How do you grip a surface of helices, strands and loops where greasy side chains sit among charged and polar ones? Burying the first kind tends to pay, while burying the second without a partner tends to cost. That is the problem posed by this site on a putative pre-16S rRNA nuclease from a Fusobacteriota bacterium.

The target, possibly one domain of the protein: MSRVLGLDIGDVRIGVSMSDKLGIIASPLEVINRKKINSKDRIADIVKENDVEKIIYGLPISLDGSEKIQAKKVKKYIKELKKIINIEYEAVDERYSTVSADNMLNTFTKKDAMEKRKIVDKVAATIILQTYLDMNNKRRLQ

The starting antibody Fv: VH: EVKLLESGGGLVKPGGSLKLSCTASGITTSYSISSWVRQIPEKRLEWVASISSDGDTSYPDSVAGRFTISRDNVRNILYLQMSSLRSEDTALYYCARNHPLEYWGQGTLVTVSS VL: DIVMTQAAFSNPVTLGTSASISCRSTKSIDDLEFFLYIYWYLQKPGQSPQLLIYQFFRRASGVPNRFSSSGSGTDFTLRISRVEAEDVGVYYCAQSSVLTSTFGGGTKLEIK

Structure prediction before any mutation:
């Protein structure tokens, strides 16, 4: 298995995580500020530099399965990303992420609001990717 | 169901060697980290070896050069070759699989004594 | 060289009350690559270790929600609300990379 990239796509920031080469452990990589740099170009650089073969992204779907406005924004972003990065993409239903933003913020009590937000974004991207990796590895039990 | 079973423990004199085995079912080595962890009775756990599906190995300084982890992917068996054994190596040896260490065997006892 | 430190015993607790198990590391959980690799294990008497908490705050499958984890800086805590008799055992904190693991010394939970 090769490296997998995890994305938590927000309006201002994108959290980025990456797996090891064995596809076992997700690690936080960076947070991209969409106001400061071209995020799609930065993701393309990461994919090339690390030989990433698959992008996993969070898709916020309500409990009844209907699409939220944020899910439409994520789908639009991914559609544009596919125009410049021709690799495999897979959505992870964020209903499988069990950690709320409040719980994550409580973990980082000594940071200002901006720093806490960057940490929460990185952690969320890592949880999304790790959820995918755990599910994929369980399908390979004999 | 994942099941791990260690064997090969026993009594050995200082300076001696032993080879431990761990059989596994319900998990494959190509998608897991395989590890040996030892425990002196009523004391702390100590990691002693790991091997990745790509064959990369790692050891702490306490056993480096004396212990060798290996595996047989066809038979799904994990091994720990121990040499130059010391009394401090006396412990219950667990095999463990996955990351984090999610699946554990029951352990095999190694006693190093004159 | 990361060292994980635990007291050997917790304060004894009455069944149904809360217990806290403390762990201290030489590296801060403010390092994102560190805290996501913090784990908790329980070893019940006569049994192998079992995973309780992974990635600092995620409960392993089948672990009830009365187990939770928190922390700041180099100090972190496993909290057990409404302690039950089956919670007796030794609790280990650990830090793991892909190929390495470092365990704390273990803290024995005692029930009064």
């Amino acid at each position: 298995m090769s490296r997998v990239l995890g994305l938590d796509i927000g309006d201002v920031r994108i959290g980025v995580s990456m797996s090891d080469k064995l596809g076992i452990i997700a690690s936080p990589l960076e947070v991209i500020n969409r106001k400061k740099i071209n995020s799609k170009d930065r993701i393309a650089d990461i994919v090339k530099e690390n030989d990433v073969e698959k992008i996993i992204y969070g898709l916020p779907i309500s409990l009844d399965g209907s699409e939220k406005i944020q899910a439409k924004k994520v789908k639009k972003y991914i559609k544009e990303l596919k125009k410049i990065i021709n690799i495999e993409y897979e959505a992870v239903d964020e209903r499988y992420s069990t950690v709320s933003a409040d719980n994550m913020l409580n973990t980082f009590t000594k940071k200002d609001a901006m720093e806490k937000r960057k940490i929460v974004d990185k952690v969320a991207a890592t949880i999304i990717l790790q959820t995918y990796l755990d599910m994929n590895n369980k399908r390979r039990l004999q | 169901e994942v099941k791990l079973l260690e064997s090969g423990g026993g009594l050995v004199k200082p300076g001696g060697s032993l080879k431990l085995s761990c059989t596994a079912s319900g998990i494959t080595t190509s998608y897991s980290i395989s590890s040996w962890v030892r425990q002196i009775p009523e004391k702390r756990l100590e990691w002693v070896a790991s091997i990745s599906s790509d064959g990369d190995t790692s050891y702490p300084d306490s056993v480096a050069g004396r212990f060798t982890i290996s595996r047989d992917n066809v038979r799904n068996i994990l091994y720990l070759q121990m040499s130059s054994l010391r009394s401090e190596d006396t412990a219950l040896y667990y095999c463990a699989r996955n990351h984090p260490l999610e699946y554990w065997g029951q352990g095999t006892l190694v006693t190093v004594s004159s | 060289d990361i060292v994980m430190t635990q007291a050997a015993f917790s304060n004894p607790v009455t069944l149904g009350t809360s217990a806290s198990i403390s762990c201290r590391s030489t590296k801060s959980i403010d390092d994102l690559e560190f805290f996501l690799y913090i784990y908790w294990y329980l070893q019940k008497p006569g049994q192998s270790p079992q995973l309780l908490i992974y990635q600092f705050f995620r409960r392993a499958s089948g672990v009830p929600n009365r187990f939770s984890s928190s922390g700041s800086g180099t100090d972190f805590t496993l909290r057990i609300s409404r302690v039950e008799a089956e919670d007796v055992g030794v609790y280990y904190c650990a830090q793991s990379s892909v190929l390495t693991s470092t365990f704390g010394g273990g803290t024995k939970l005692e029930i009064k």

Numbering is sequential along each chain, and binder residues carry a VH or VL label. Every structure here is computed, and every verdict on binding comes from a prediction about the interface, with nothing measured. We call the best design so far the template.

## Mutant 1

VH G26A with VL Y37F/F57L underperforms the starting design in silico. In the template, VH G26 only grazes the target's L141, while VL F57 lies against its V99, V123 and I127. VL Y37 rests on target I25 and hydrogen-bonds to S27 and the A26 backbone. Phenylalanine cannot make those bonds, which may matter, but the mutant has no reliable pose and we cannot single out a cause.

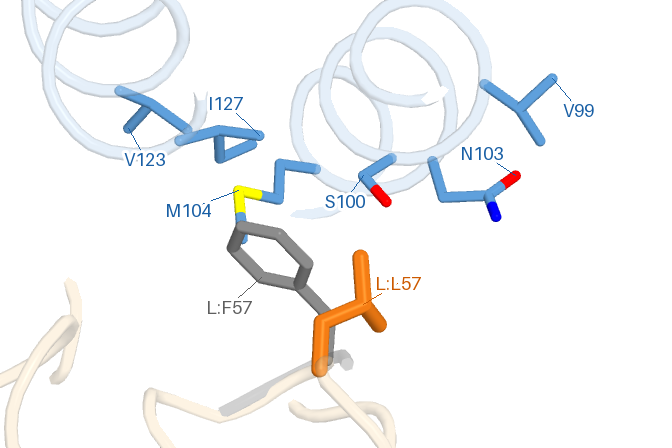
VL F57L near target V99, M104, V123 and I127, with the old side chain gray, the new one orange and target residues blue. In every panel, a dashed line is a polar contact in that particular model; the text goes by what most predictions agree on, which may be fewer bonds.

## Mutant 2

VH G26M/T28Y with VL F57I leaves predicted affinity about unchanged. VH M26 finds no lasting partner, and VH Y28 settles on the target's L141 as VH I27 leaves it. VL I57 trades the phenylalanine's partners for target M104. Gains and losses may simply cancel, and the template stays.

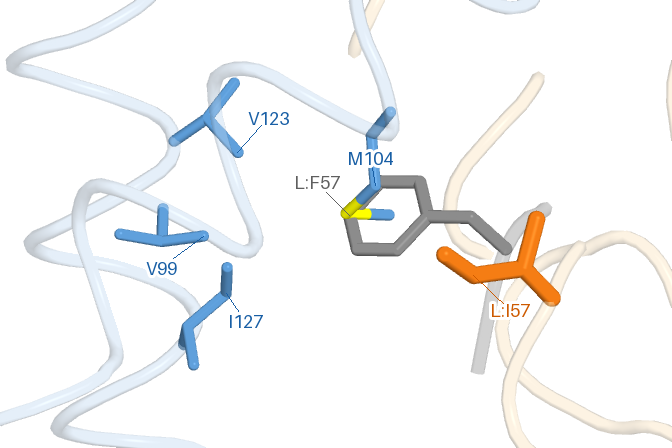
VL F57I with target V99, M104, V123 and I127.

## Mutant 3

For VH I33M with VL F56Y, the predicted effect is negative. The original residues touch the target's I24 and T107, respectively. Both substitutions look mild, yet the mutant cannot be placed with confidence, so the contacts offer no explanation.

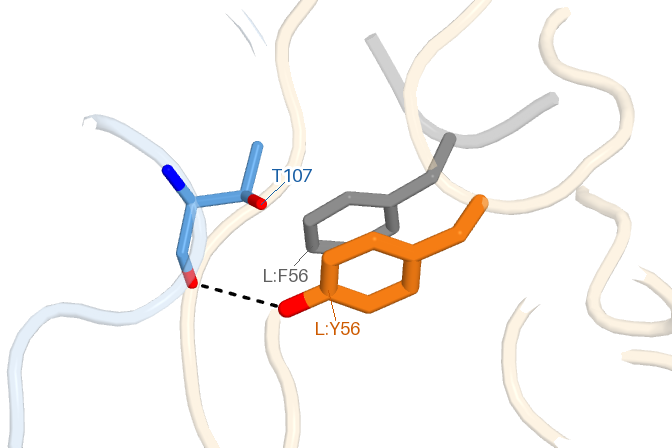
VL F56Y beside target T107.

## Mutant 4

VL F57L/R58P is expected to be a weaker binder, and its pose is uncertain. It removes the ring that covers target V99, V123 and I127, and replaces an arginine that skims I127, Q130 and T131. Proline could also distort CDR-L2. Both mutants carrying VL F57L fall short, although neither tests it alone.

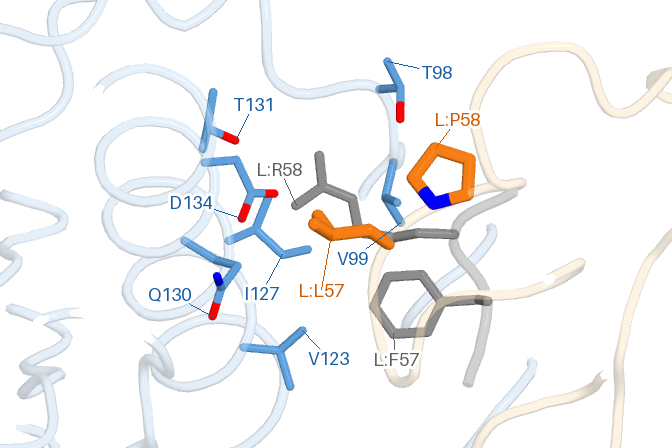
VL F57L/R58P laid onto the template's pose, near target V99, V123, I127, Q130 and T131.

## Mutant 5

VH Y31P makes little difference in silico. The tyrosine's contact with target R140 disappears, but VH T29 gains a hydrogen bond to that residue's backbone and VH S32 reaches target I24. CDR-H1 seems able to compensate for the missing ring. We keep the starting design.

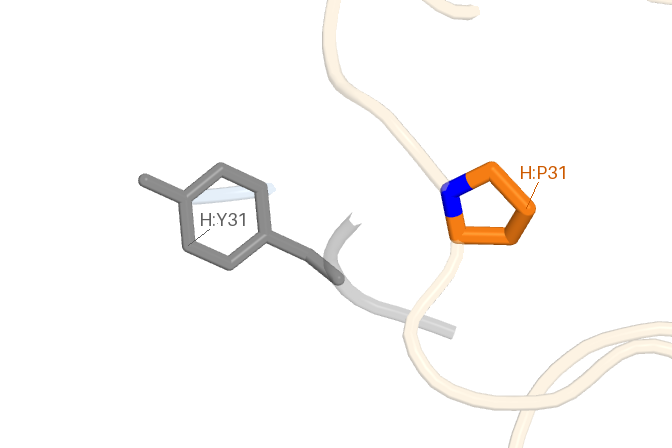
VH Y31P, with the old binder laid onto the new pose and no target residue close enough to draw.

## Mutant 6

With VH Y31N and VL D30Y, predicted affinity increases. The asparagine still leans on the target's R140. In CDR-L1, an aspartate against target K111 gives way to a tyrosine against F108. Pairing aromatic rings is a plausible gain, though the mutations are not tested separately. Both enter the template.

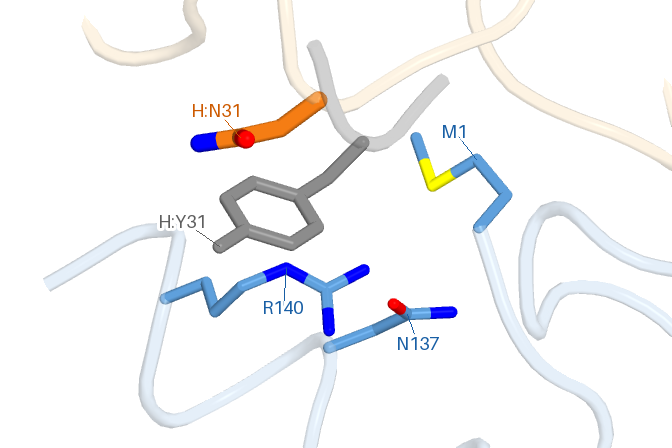
VH Y31N with target M1, N137 and R140.

## Mutant 7

VH S53T outperforms the template in silico and is carried forward. Serine and threonine alike merely brush the target's M1 and L22, so the differences lie elsewhere. VH N31 now hydrogen-bonds to the backbone of target R140 and touches L141, while VL Q55 bonds to target D134. The added methyl group probably acts indirectly.

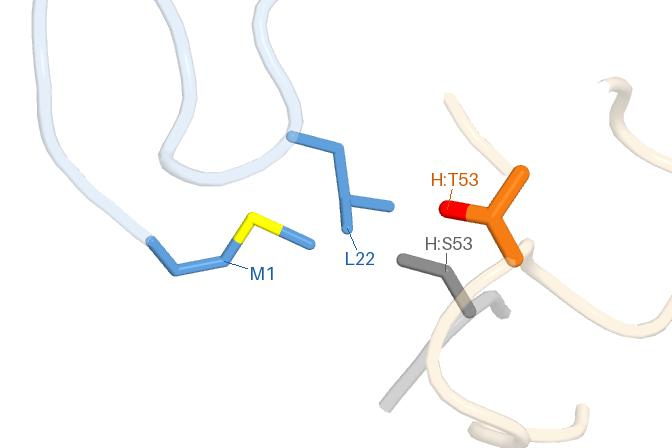
VH S53T near target M1 and L22.

## Mutant 8

VL R58K/S96D is expected to be a far weaker binder, and no dependable pose emerges. In the template, VL R58 hydrogen-bonds to target T131, and VL S96 sits at the edge of target I25. Lysine keeps the charge but changes the geometry, while aspartate brings a charge near a hydrophobic side chain. Either could contribute.

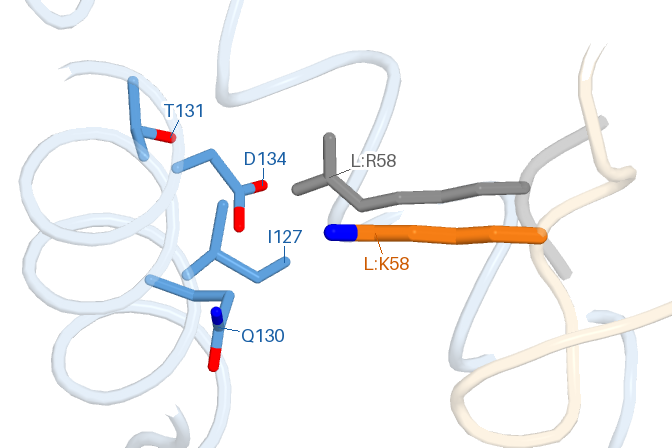
VL R58K with target I127, Q130, T131 and D134.

## Mutant 9

Predicted affinity decreases with VH H99Y. Both rings lie on the target's I24 and I25, but the surrounding contacts shift. VH N31 loses target L141 and its bond to the R140 backbone, and VL Y54 replaces VL Q55 as the partner of target D134. A new backbone hydrogen bond joins VL G71 to target T109. In this template, the rearrangement apparently costs more than it returns.

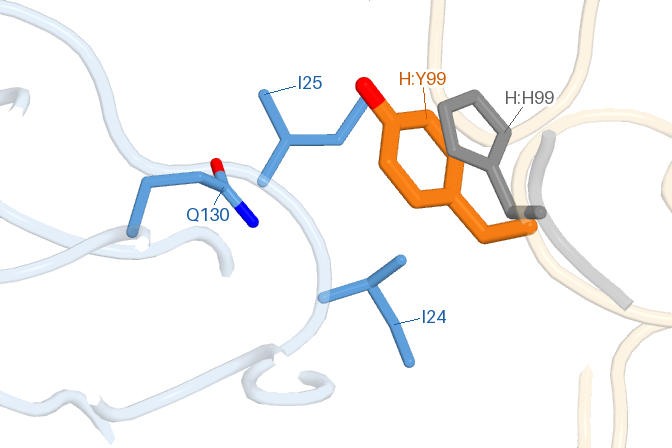
VH H99Y with target I24, I25 and Q130.

## Mutant 10

The predicted effect of VL I29L/F35T/V98T is negative. VL L29 loses the isoleucine's hold on target F108, and VL T35 gives up target M104, only grazing S27 and P28. VL T98 hydrogen-bonds to target D20 and touches L22, but abandons I24 and I25. It seems the new polar bond cannot repay so much lost hydrophobic contact.

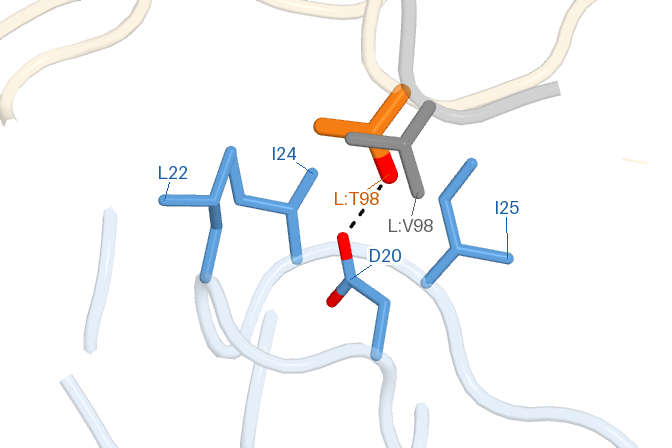
VL V98T among target D20, L22, I24 and I25.

## Mutant 11

VH T53D with VL E33T underperforms in silico. The original residues are peripheral, the first near target M1 and L22 and the second near S27 and P28, and neither replacement keeps a steady contact. VH E102 gains a salt bridge to target K138, while VL Q55 loses its bond to target D134. These changes do not clearly explain the decline.

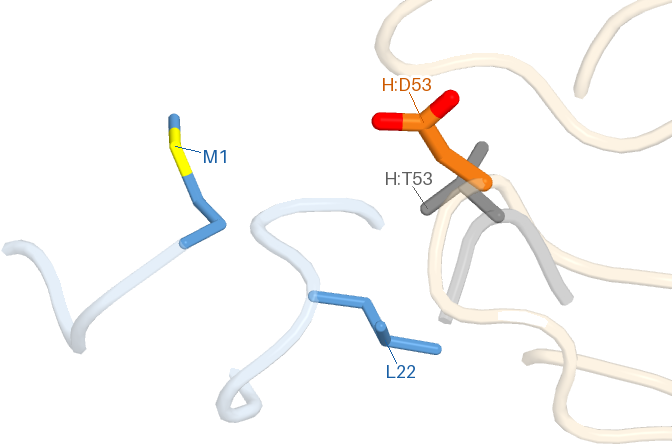
VH T53D near target M1 and L22.

## Mutant 12

VL L32I/R58F/V98L is expected to be a stronger binder. VL F58 exchanges the arginine's hydrogen bond to target T131 for packing against I127 and Q130. Nearby, VL Y54 bonds to target D134 and VL Q55 switches to target Q130. VL L98 stays on target I24 and I25, while VL I32 retains only target P28 of its former partners. A better fit along the target helix may be responsible, but the credit is shared, and all three mutations go forward.

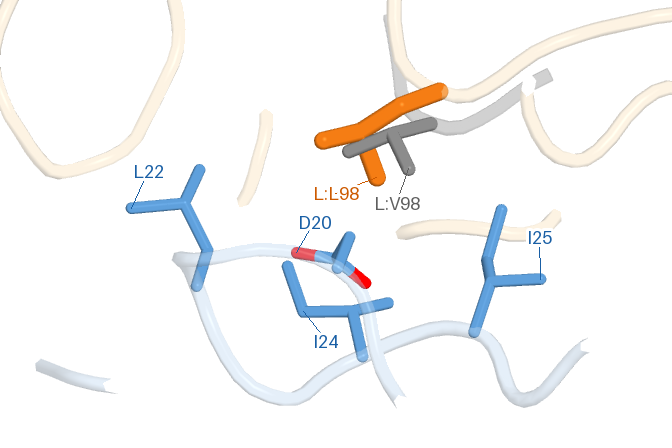
VL V98L among target D20, L22, I24 and I25.

## Mutant 13

VH D54I with VL F58N lowers predicted affinity sharply. VH I54 touches the target's L22, as the aspartate does. VL N58, however, leaves target I127 and Q130 and only just reaches S100, and the hydrogen bonds to target Q130 and D134 vanish. This suggests that the ring supports its polar neighbours, though the VH mutation may also contribute.

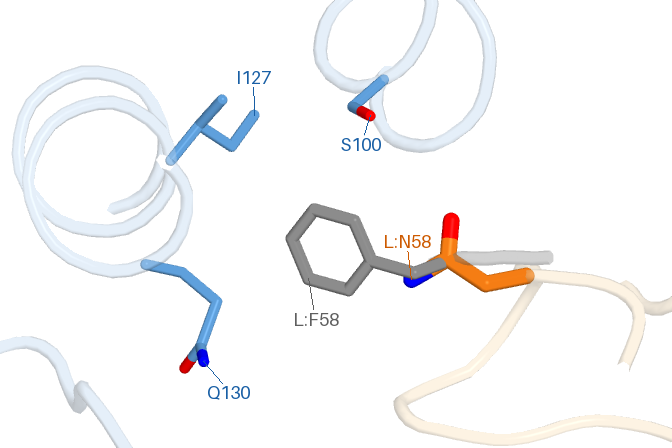
VL F58N with target S100, I127 and Q130.

## Mutant 14

For VH T53S/H99Y, the predicted effect is positive, and both mutations are kept. The restored serine barely reaches target L22, and the tyrosine covers I24 and I25 as the histidine does. Elsewhere, VL L36 gains target V123 and VL L98 gains target D20. Notice that VH H99Y is unfavorable in mutant 9, and that this reversion undoes mutant 7. The different setting, with serine at VH 53 and a remodelled VL, presumably changes what fits.

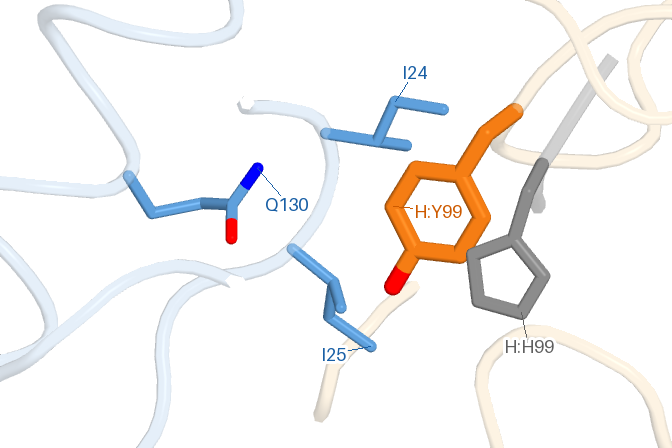
VH H99Y with target I24, I25 and Q130.

## What the target asks for

Mutant 14 is the best design overall, with a confidently modelled interface and a predicted affinity far above the start. It carries VH Y31N/H99Y and VL D30Y/L32I/R58F/V98L.

Its sequence: VH: EVKLLESGGGLVKPGGSLKLSCTASGITTSNSISSWVRQIPEKRLEWVASISSDGDTSYPDSVAGRFTISRDNVRNILYLQMSSLRSEDTALYYCARNYPLEYWGQGTLVTVSS VL: DIVMTQAAFSNPVTLGTSASISCRSTKSIYDIEFFLYIYWYLQKPGQSPQLLIYQFFFRASGVPNRFSSSGSGTDFTLRISRVEAEDVGVYYCAQSSLLTSTFGGGTKLEIK

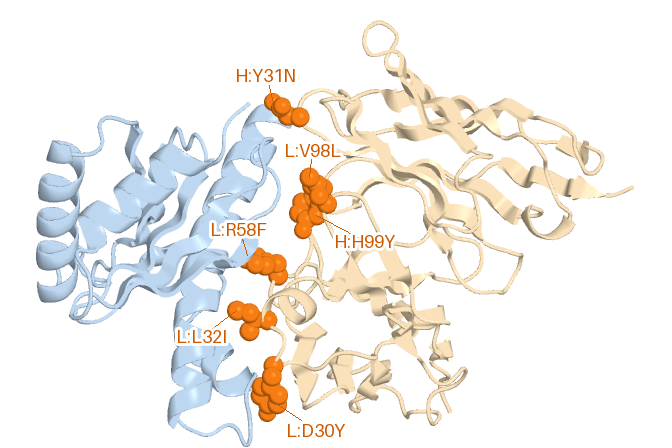
The final complex, with the target pale blue, the binder pale orange and side chains that differ from the start as orange spheres.

The predictions favor hydrophobic cover over much of this site. The target's I24 and I25 loop takes aliphatic side chains at VH 33 and VL 98, and rings at VL 37 and VH 99, where the choice of tyrosine or histidine depends on context. The helical face of target M104, V123, T126 and I127 suits phenylalanines at VL 35, 57 and 58, with leucine at VL 36. Target F108 is held by VL I29 and F35.

The favored polar groups have definite partners: VL Y37 bonds to the backbone of target A26, VL Q55 to target Q130, and the framework residue VL Y54 to target D134. VH 31, beside target R140, is more forgiving.

The predictions argue against small polar residues at VL 35, 58 and 98, aspartate at VL 96 or VH 53, and loss of the VL Y37 hydroxyl. Each of those warnings comes from a combined mutant, so treat it as provisional, and check any mutation again when the template changes.